The starting design was a 63-residue minibinder with three helices, rich in arginine and glutamate, and the model could not place it on its target with any confidence. That target was a DUF5069 domain-containing protein from Nitrospinota, or possibly one domain of it. All structures and binding effects described here were computed, and none is an experimental observation.

Target sequence: MTEFYMDLTRAYPRSPKIKMAGLVQLARMIDKARAYKENQIADYIYPCPLDKIILNFLRIDSDVFANKAMECKDEEIREWAKDILKNKRDEEFEFINNQILERSPDSEDRLKYFYETRDRIDPTRTDINTWVDLLDLEEGRLPPN

Starting binder: VRRRRESEEEFDEEEREAIREAREILARSRRDSPRRRFLAYALESGFSELEALLQWYRYIRER

Computed backbone of the complex, before any changes:
């Protein structure tokens, strides 16, 4: 019996920028993993490329993480992740976090769709150039200009 | 340049896997999902159905 339900047909996952255990993306990945296990993930993707960066850093298989997310509350997952990563240096966390926070479109076709999405939502936000910022814009977490 | 590839043989194996995954995601998506709008836009812009699915997958895969 699972205690931790997430329905992404009706809600947004947490921002990819939220830190848990020193890592961006982890809190969002918990939300998506729970939705994945309950068949309520809609058109979100678990594991997505950003999730895979975190999973590789933890050295945890995506199915193992999803089982953990269904069995444990957030604080337990946070402490579990801290224990796995206890010997990692601060520079390693910064490197992983920057890989995620700075990830941006890498082709002309992806860039075109990126800007069309941004401009359809808010054409004044020309400061948005990363995938994580676009996600926050799409999910209603960024203030208007 | 390659927005008009119309048969699967024109795509490499990685691209074909992405298209298959895109179809699975699309099948579980709500018809009123705003993310379907990018697929419709690609088709209206002259992309073949396979190219549109590939570009849509590449757009949404970060979510």
């Amino acid at each position: 019996m699972t205690e931790f339900y997430m329905d992404l047909t009706r809600a947004y996952p947490r921002s990819p920028k939220i830190k848990m255990a020193g890592l961006v993306q982890l809190a969002r990945m918990i939300d998506k993993a729970r939705a994945y296990k309950e068949n309520q993930i809609a058109d979100y993707i678990y594991p997505c490329p950003l999730d895979k960066i975190i999973l590789n850093f933890l050295r945890i298989d995506s199915d193992v993480f999803a089982n953990k997310a269904m069995e444990c509350k957030d604080e337990e997952i946070r402490e579990w992740a801290k224990d796995i990563l206890k010997n990692k240096r601060d520079e390693e966390f910064e490197f992983i976090n920057n890989q995620i926070l700075e990830r941006s479109p890498d082709s002309e076709d992806r860039l075109k769709y990126f800007y069309e999405t941004r401009d359809r939502i808010d054409p004044t936000r020309t400061d948005i150039n990363t995938w994580v910022d676009l996600l926050d814009l799409e999910e209603g977490r960024l203030p208007p200009n | 340049v390659r927005r008009r590839r119309e048969s699967e043989e024109e795509f490499d194996e990685e691209e074909r896997e992405a298209i298959r995954e895109a179809r699975e995601i699309l099948a579980r998506s709500r018809r009123d999902s705003p993310r379907r709008r990018f697929l419709a836009y690609a088709l209206e812009s002259g992309f073949s159905e396979l190219e549109a699915l590939l570009q849509w997958y590449r757009y949404i895969r970060e979510r």

The first candidate, R61M, scored about level with the starting design, which remained the parent, the best design so far and the base for further mutations. Exchanging a positive charge for a flexible hydrophobic chain in the binder's third helix left its placement uncertain.

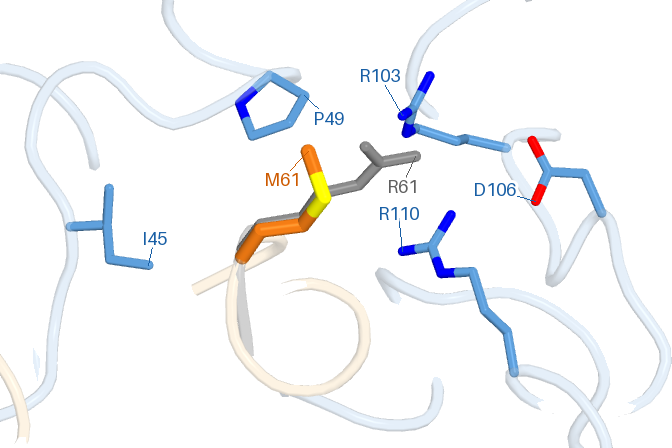
R61M with target I45, P49 and R103, showing the old side chain in gray, the new one in orange and target residues in blue. In every panel, a dashed line is a polar contact in that particular model; the text counts only contacts that most of the models share.

R61E with E62Q made no appreciable difference to predicted binding. Reversing one charge and neutralizing its neighbor produced no reliable pose, and the pair was dropped.

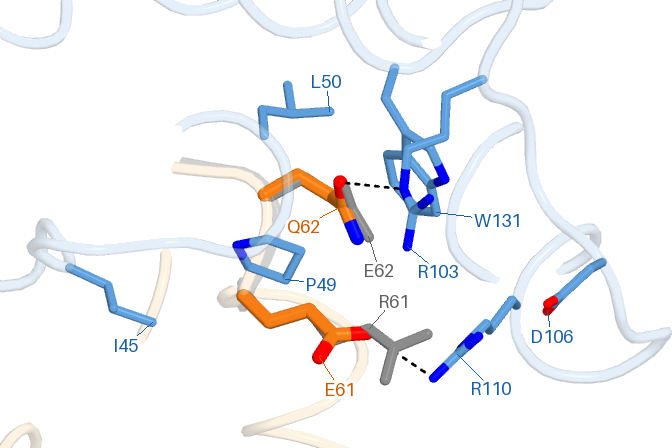
R61E and E62Q with target P49, R103, R110 and W131.

Combining R37Q and R61Q gave a candidate about as likely to bind as the parent, by the model. With less positive charge on its second and third helices, the binder still had no settled position.

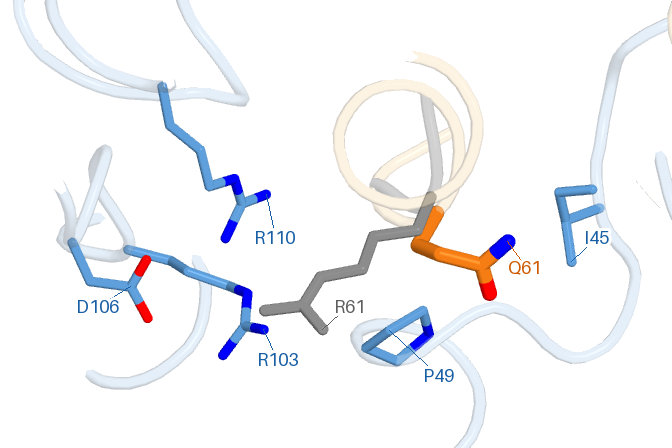
R61Q with target I45, P49 and R110.

Y59I was neither superior nor inferior by the score. A branched aliphatic group replaced an aromatic ring in the third helix, but neither version docked convincingly, and the parent stayed the same.

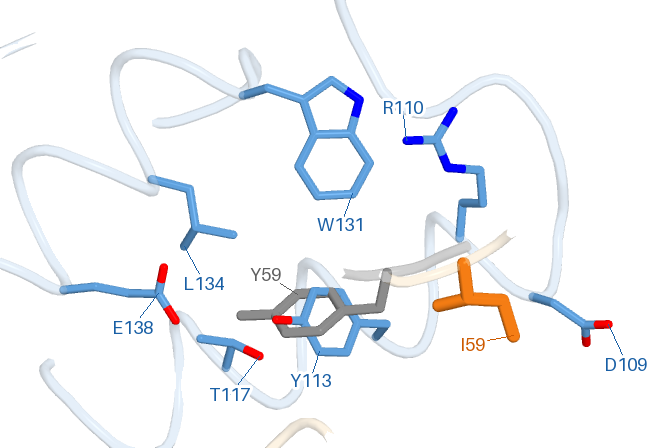
Y59I with target Y113, W131, L134 and E138.

R58Y scored above the parent and replaced it. The binder now had a defined pose, in which the new tyrosine on its third helix lay against target R110 and hydrogen-bonded to it. An aromatic ring can stack on an arginine, whereas the original R58 would probably have been repelled by it.

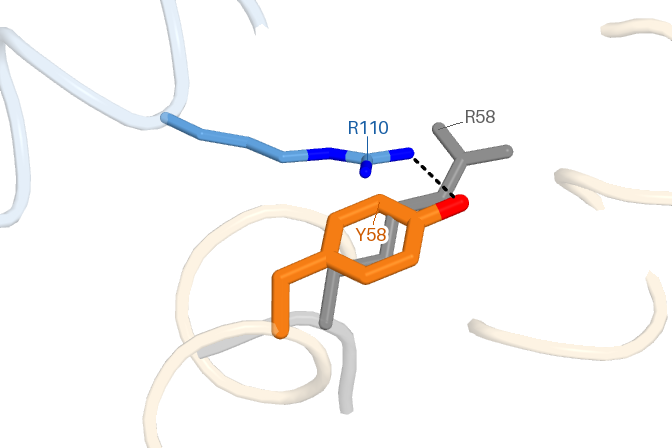
R58Y with target R110.

Together, E62Q and R63G were predicted to improve binding, and both were carried forward. Binder position 62 exchanged a salt bridge to target R103 for a hydrogen bond and stayed against target W131. The terminal glycine kept the backbone hydrogen bonds to target R28 and K32 but gave up the arginine's contacts with target Y44, L135 and E138. Elsewhere, binder S29 gained a hydrogen bond to target D43, binder R2 reached target D109, and binder R35 rearranged its contacts. A smaller terminus may have let the binder settle differently, though neither mutation was tested alone.

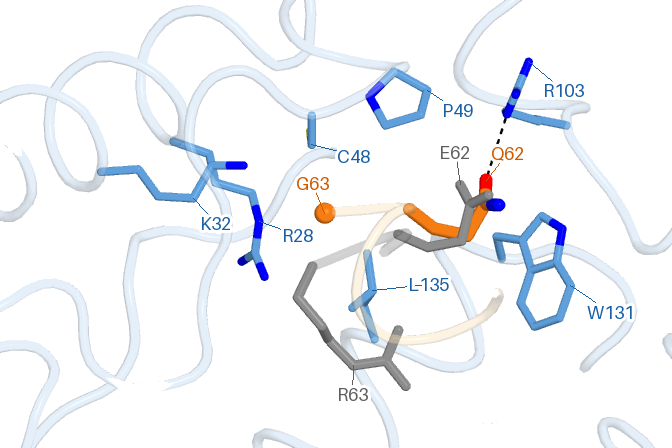
E62Q and R63G with target R28, K32, R103 and W131.

R35K, in the second helix, scored far below the parent. Lysine preserved the salt bridge to target E138 and the packing against target D43 and Y44, but lost the hydrogen bond to the D43 backbone. Nearby, binder F38 lost contact with target Y113 and L134. Charge alone was apparently insufficient: arginine's broad, forked tip can serve several partners at once.

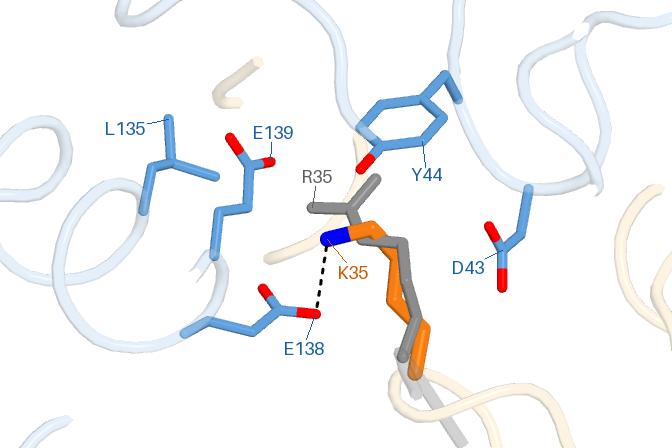
R35K with target D43, Y44 and E138.

The candidate carrying E44L and G63M was much less likely to bind, by the model. Leucine in the second helix could not replace the glutamate's salt bridge to target R120 and found no lasting partner. Methionine reached target L135, but the terminal backbone bonds to target R28 and K32 disappeared. Either loss of polar pairing could have been responsible.

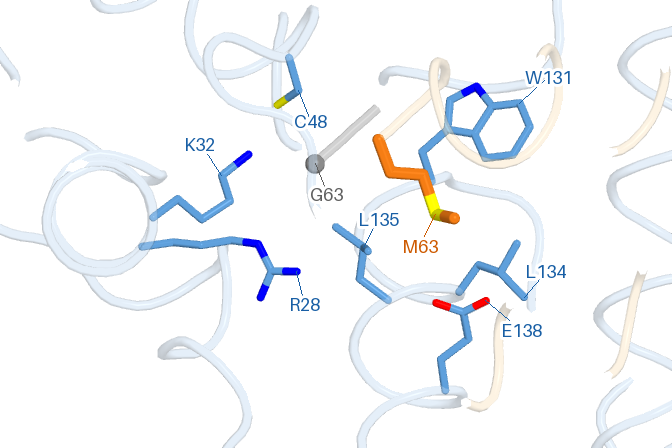
G63M with target R28, K32 and L135.

Y41E with Q55W was inferior by the score. In the second helix, glutamate stayed against target R120 but lost the tyrosine's contact with target T117. In the third, tryptophan spread across target Y113, E116, T117 and R120, hydrogen-bonding to T117, while the glutamine's contact with target D109 vanished. The wider footprint did not make the pair favorable, though the separate effects remained unknown.

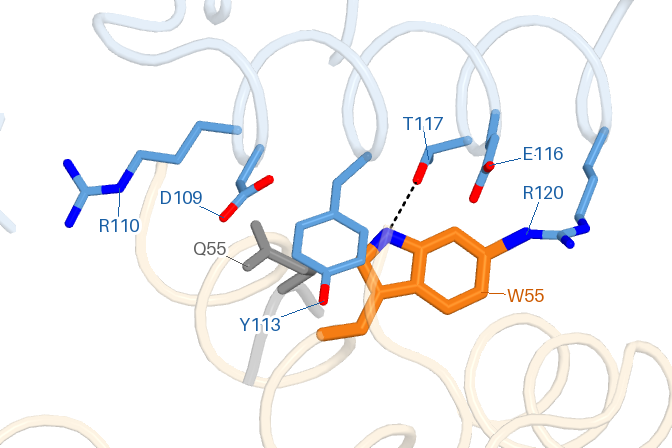
Q55W with target Y113, E116, T117 and R120.

W56R was predicted to impair binding severely. This third-helix tryptophan had only grazed target Y113, and arginine added a salt bridge to target D43. However, binder S29 lost its own bond to D43, and binder F38 its backbone bond to Y113. The new charge pair may have come at the expense of the surrounding arrangement.

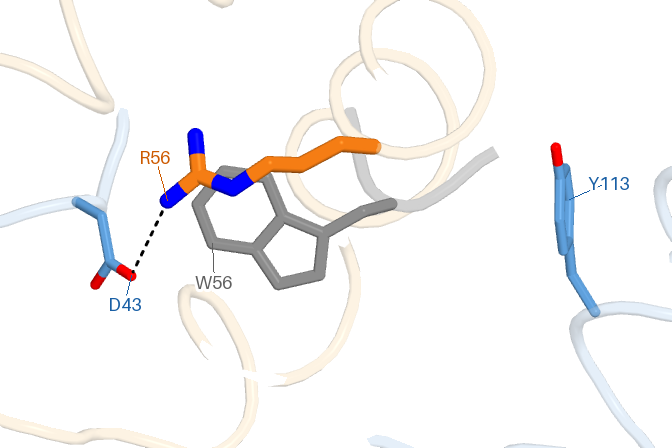
W56R with target D43 and Y113.

With Y41K and Y59V, the design scored far below the parent. Binder Y59 had nestled among target Y113, W131, L134 and L135 while hydrogen-bonding to target E138; valine merely brushed W131. Lysine at binder position 41 lost the packing on target T117 and R120. Both rings plausibly mattered, and Y59I had perhaps been tolerated earlier because there was no settled interface to damage.

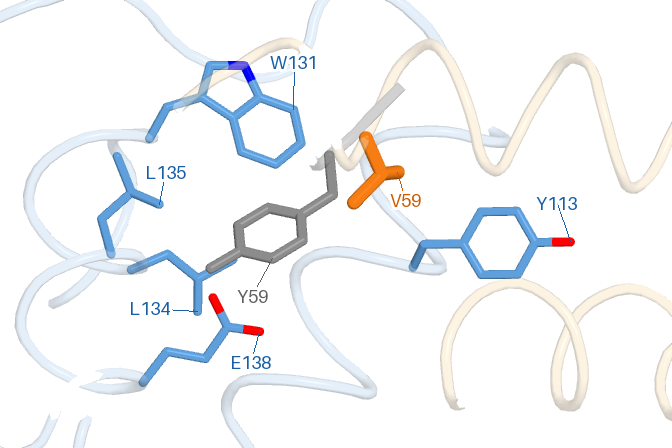
Y59V with target Y113, W131, L134, L135 and E138.

R61H left predicted binding essentially unchanged and was not kept. Histidine rested on target P49, as arginine had, and also reached target I45. Along with the earlier substitutions here, this suggested a tolerant position.

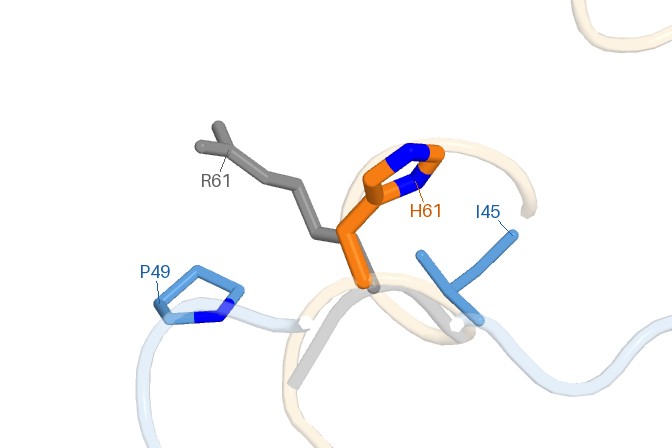
R61H with target I45 and P49.

R2K, in the binder's N-terminal loop, scored on a par with the parent, which was retained. The salt bridge to target D109 dwindled to a glancing contact, so that pairing probably contributed little.

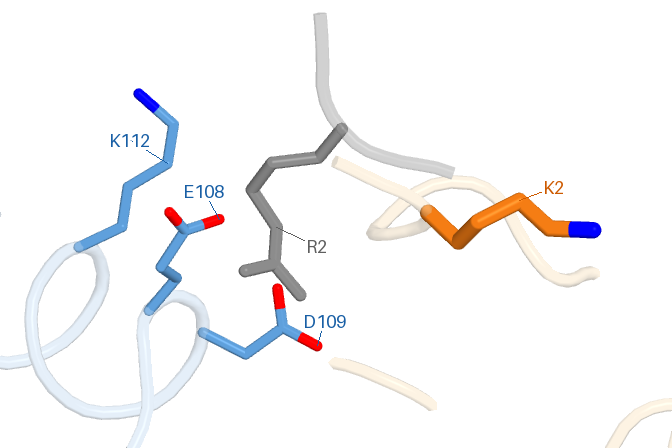
R2K with target E108, D109 and K112.

The pair Y58A and I60E was far inferior by the score, and the model could no longer place the binder reliably. Alanine removed the ring that had lain on target R110, while glutamate put a negative charge where isoleucine had skimmed target D43 and I45. Lost stacking, repulsion from D43, or both could have undone the pose.

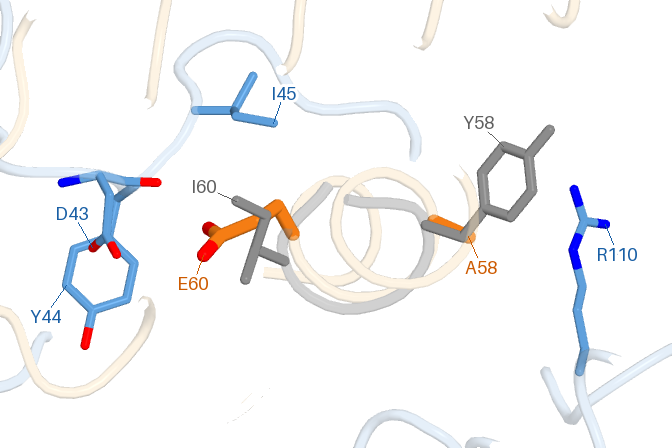
Y58A and I60E with target D43, I45 and R110.

I60M made the design much more likely to bind, by the model, and this candidate became the parent. Local contacts did not explain the gain, since methionine touched target D43 and I45 as lightly as isoleucine had. Farther away, the backbone of binder S45 gained a hydrogen bond to target K112, binder F47 met target D109, and binder Q55 met target R110, while binder R2, R28 and P34 lost contacts. Methionine is unbranched and suits a helix better than isoleucine, so it may have allowed the helices to reseat.

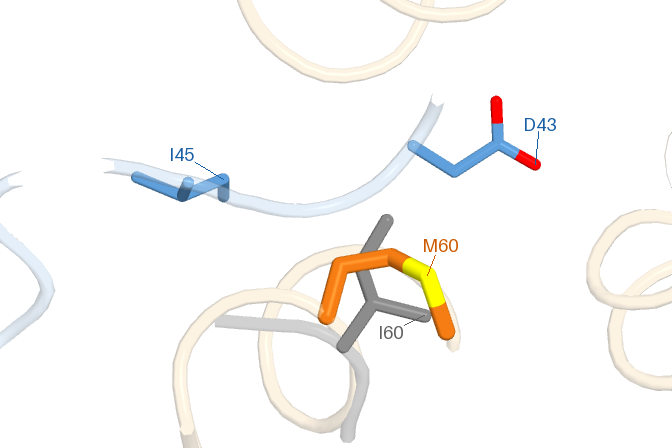
I60M with target D43 and I45.

S45K scored far below this new parent. The serine, near the end of the second helix, had fitted against target E116 with its backbone bonded to target K112. Lysine held neither contact, and binder F47 lost target D109. A long, positive side chain was probably a poor fit so near K112, despite the acidic E116.

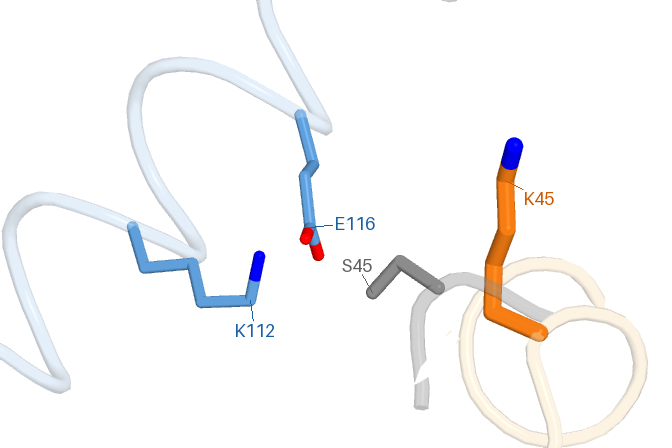
S45K with target K112 and E116.

Y41R was predicted to impair binding greatly. Arginine still lay against target R120, but now brought like charges together, and binder S45 lost its hold on target K112 and E116. Repulsion was a likely contributor. Since candidates with lysine or glutamate here had also fallen back, albeit with other mutations, a neutral ring seemed the better partner for R120.

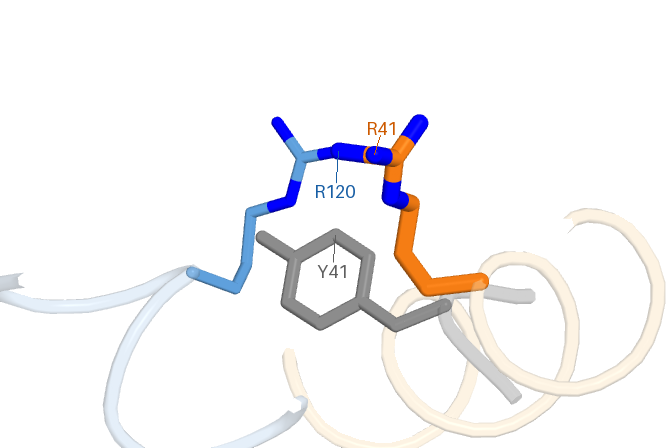
Y41R with target R120.

By the score, W56A was far inferior to the parent. Tryptophan had only brushed target D43 and Y113, and alanine still brushed Y113, so direct contacts explained little. Binder Y57, however, lost target I45, and binder Y59 lost its bond to the backbone of target L134. Taken with W56R, this suggested that the large ring supported the binder's own shape.

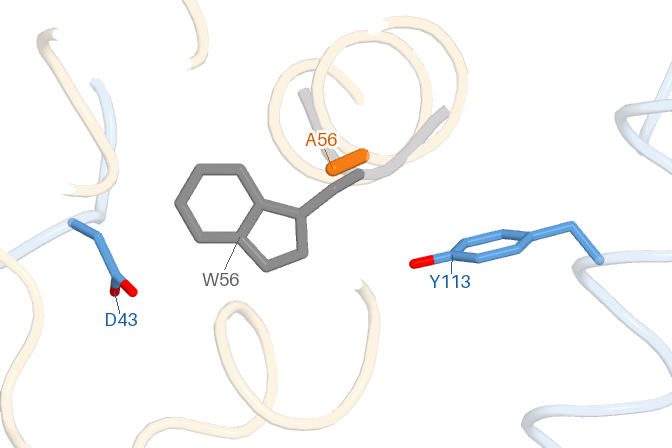
W56A with target D43 and Y113.

Q55A combined with Y59Q was much less likely to bind, by the model. Alanine kept contact with target Y113 but not with target D109 or R110. Glutamine at binder position 59 still touched target Y113 and W131 and bonded to target T117, yet lost target L134, L135 and E138. It probably could not fill that largely hydrophobic patch as tyrosine had, although Q55A may have shared the blame.

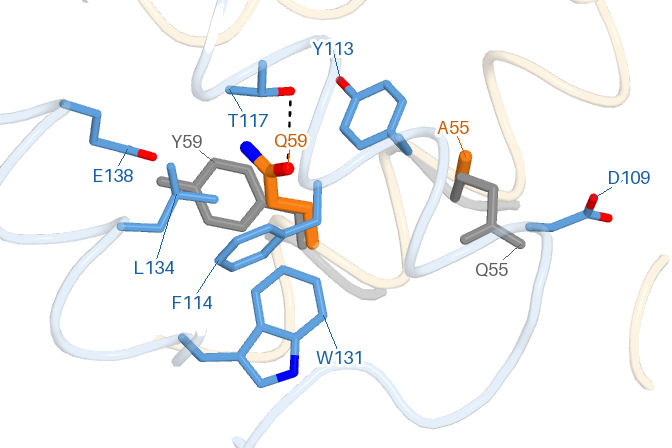
Q55A and Y59Q with target D109, Y113, T117, W131 and E138.

The best design overall carried R58Y, I60M, E62Q and R63G. It scored far above the start and had a confidently predicted interface.

Final binder: VRRRRESEEEFDEEEREAIREAREILARSRRDSPRRRFLAYALESGFSELEALLQWYYYMRQG

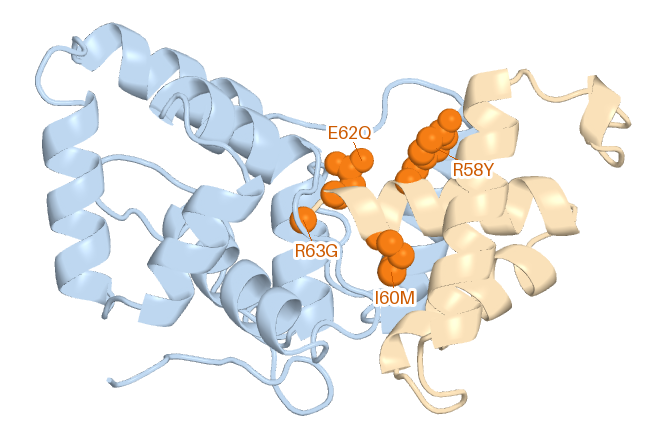
The final complex, with the target in pale blue, the binder in pale orange and the side chains changed by R58Y, I60M, E62Q and R63G as orange spheres.

Against this target, the predictions favored an interface carried mainly by the binder's second and third helices. Aromatic side chains were central: binder Y58 and Y41 lay against target R110 and R120, respectively, and binder Y59 filled the patch formed by target Y113, W131, L134 and L135 while bonding to target E138. Binder F38 and F47 extended the packing, though neither was varied. Around them, the favored design paired binder R35 with target E138, binder E44 with target R120, and binder Q62 with target R103.

The predictions also favored small residues at binder positions 45 and 63, where the backbone made the hydrogen bonds, and tryptophan at 56 and methionine at 60, despite their slight contact with the target. Binder positions 2 and 61 tolerated the substitutions tried. The changes to avoid, by the model, were shrinking the interface tyrosines or replacing them with charged residues, swapping binder R35 for lysine, lengthening the side chain at 45 or probably at 63, and removing binder W56 because it appears to touch so little.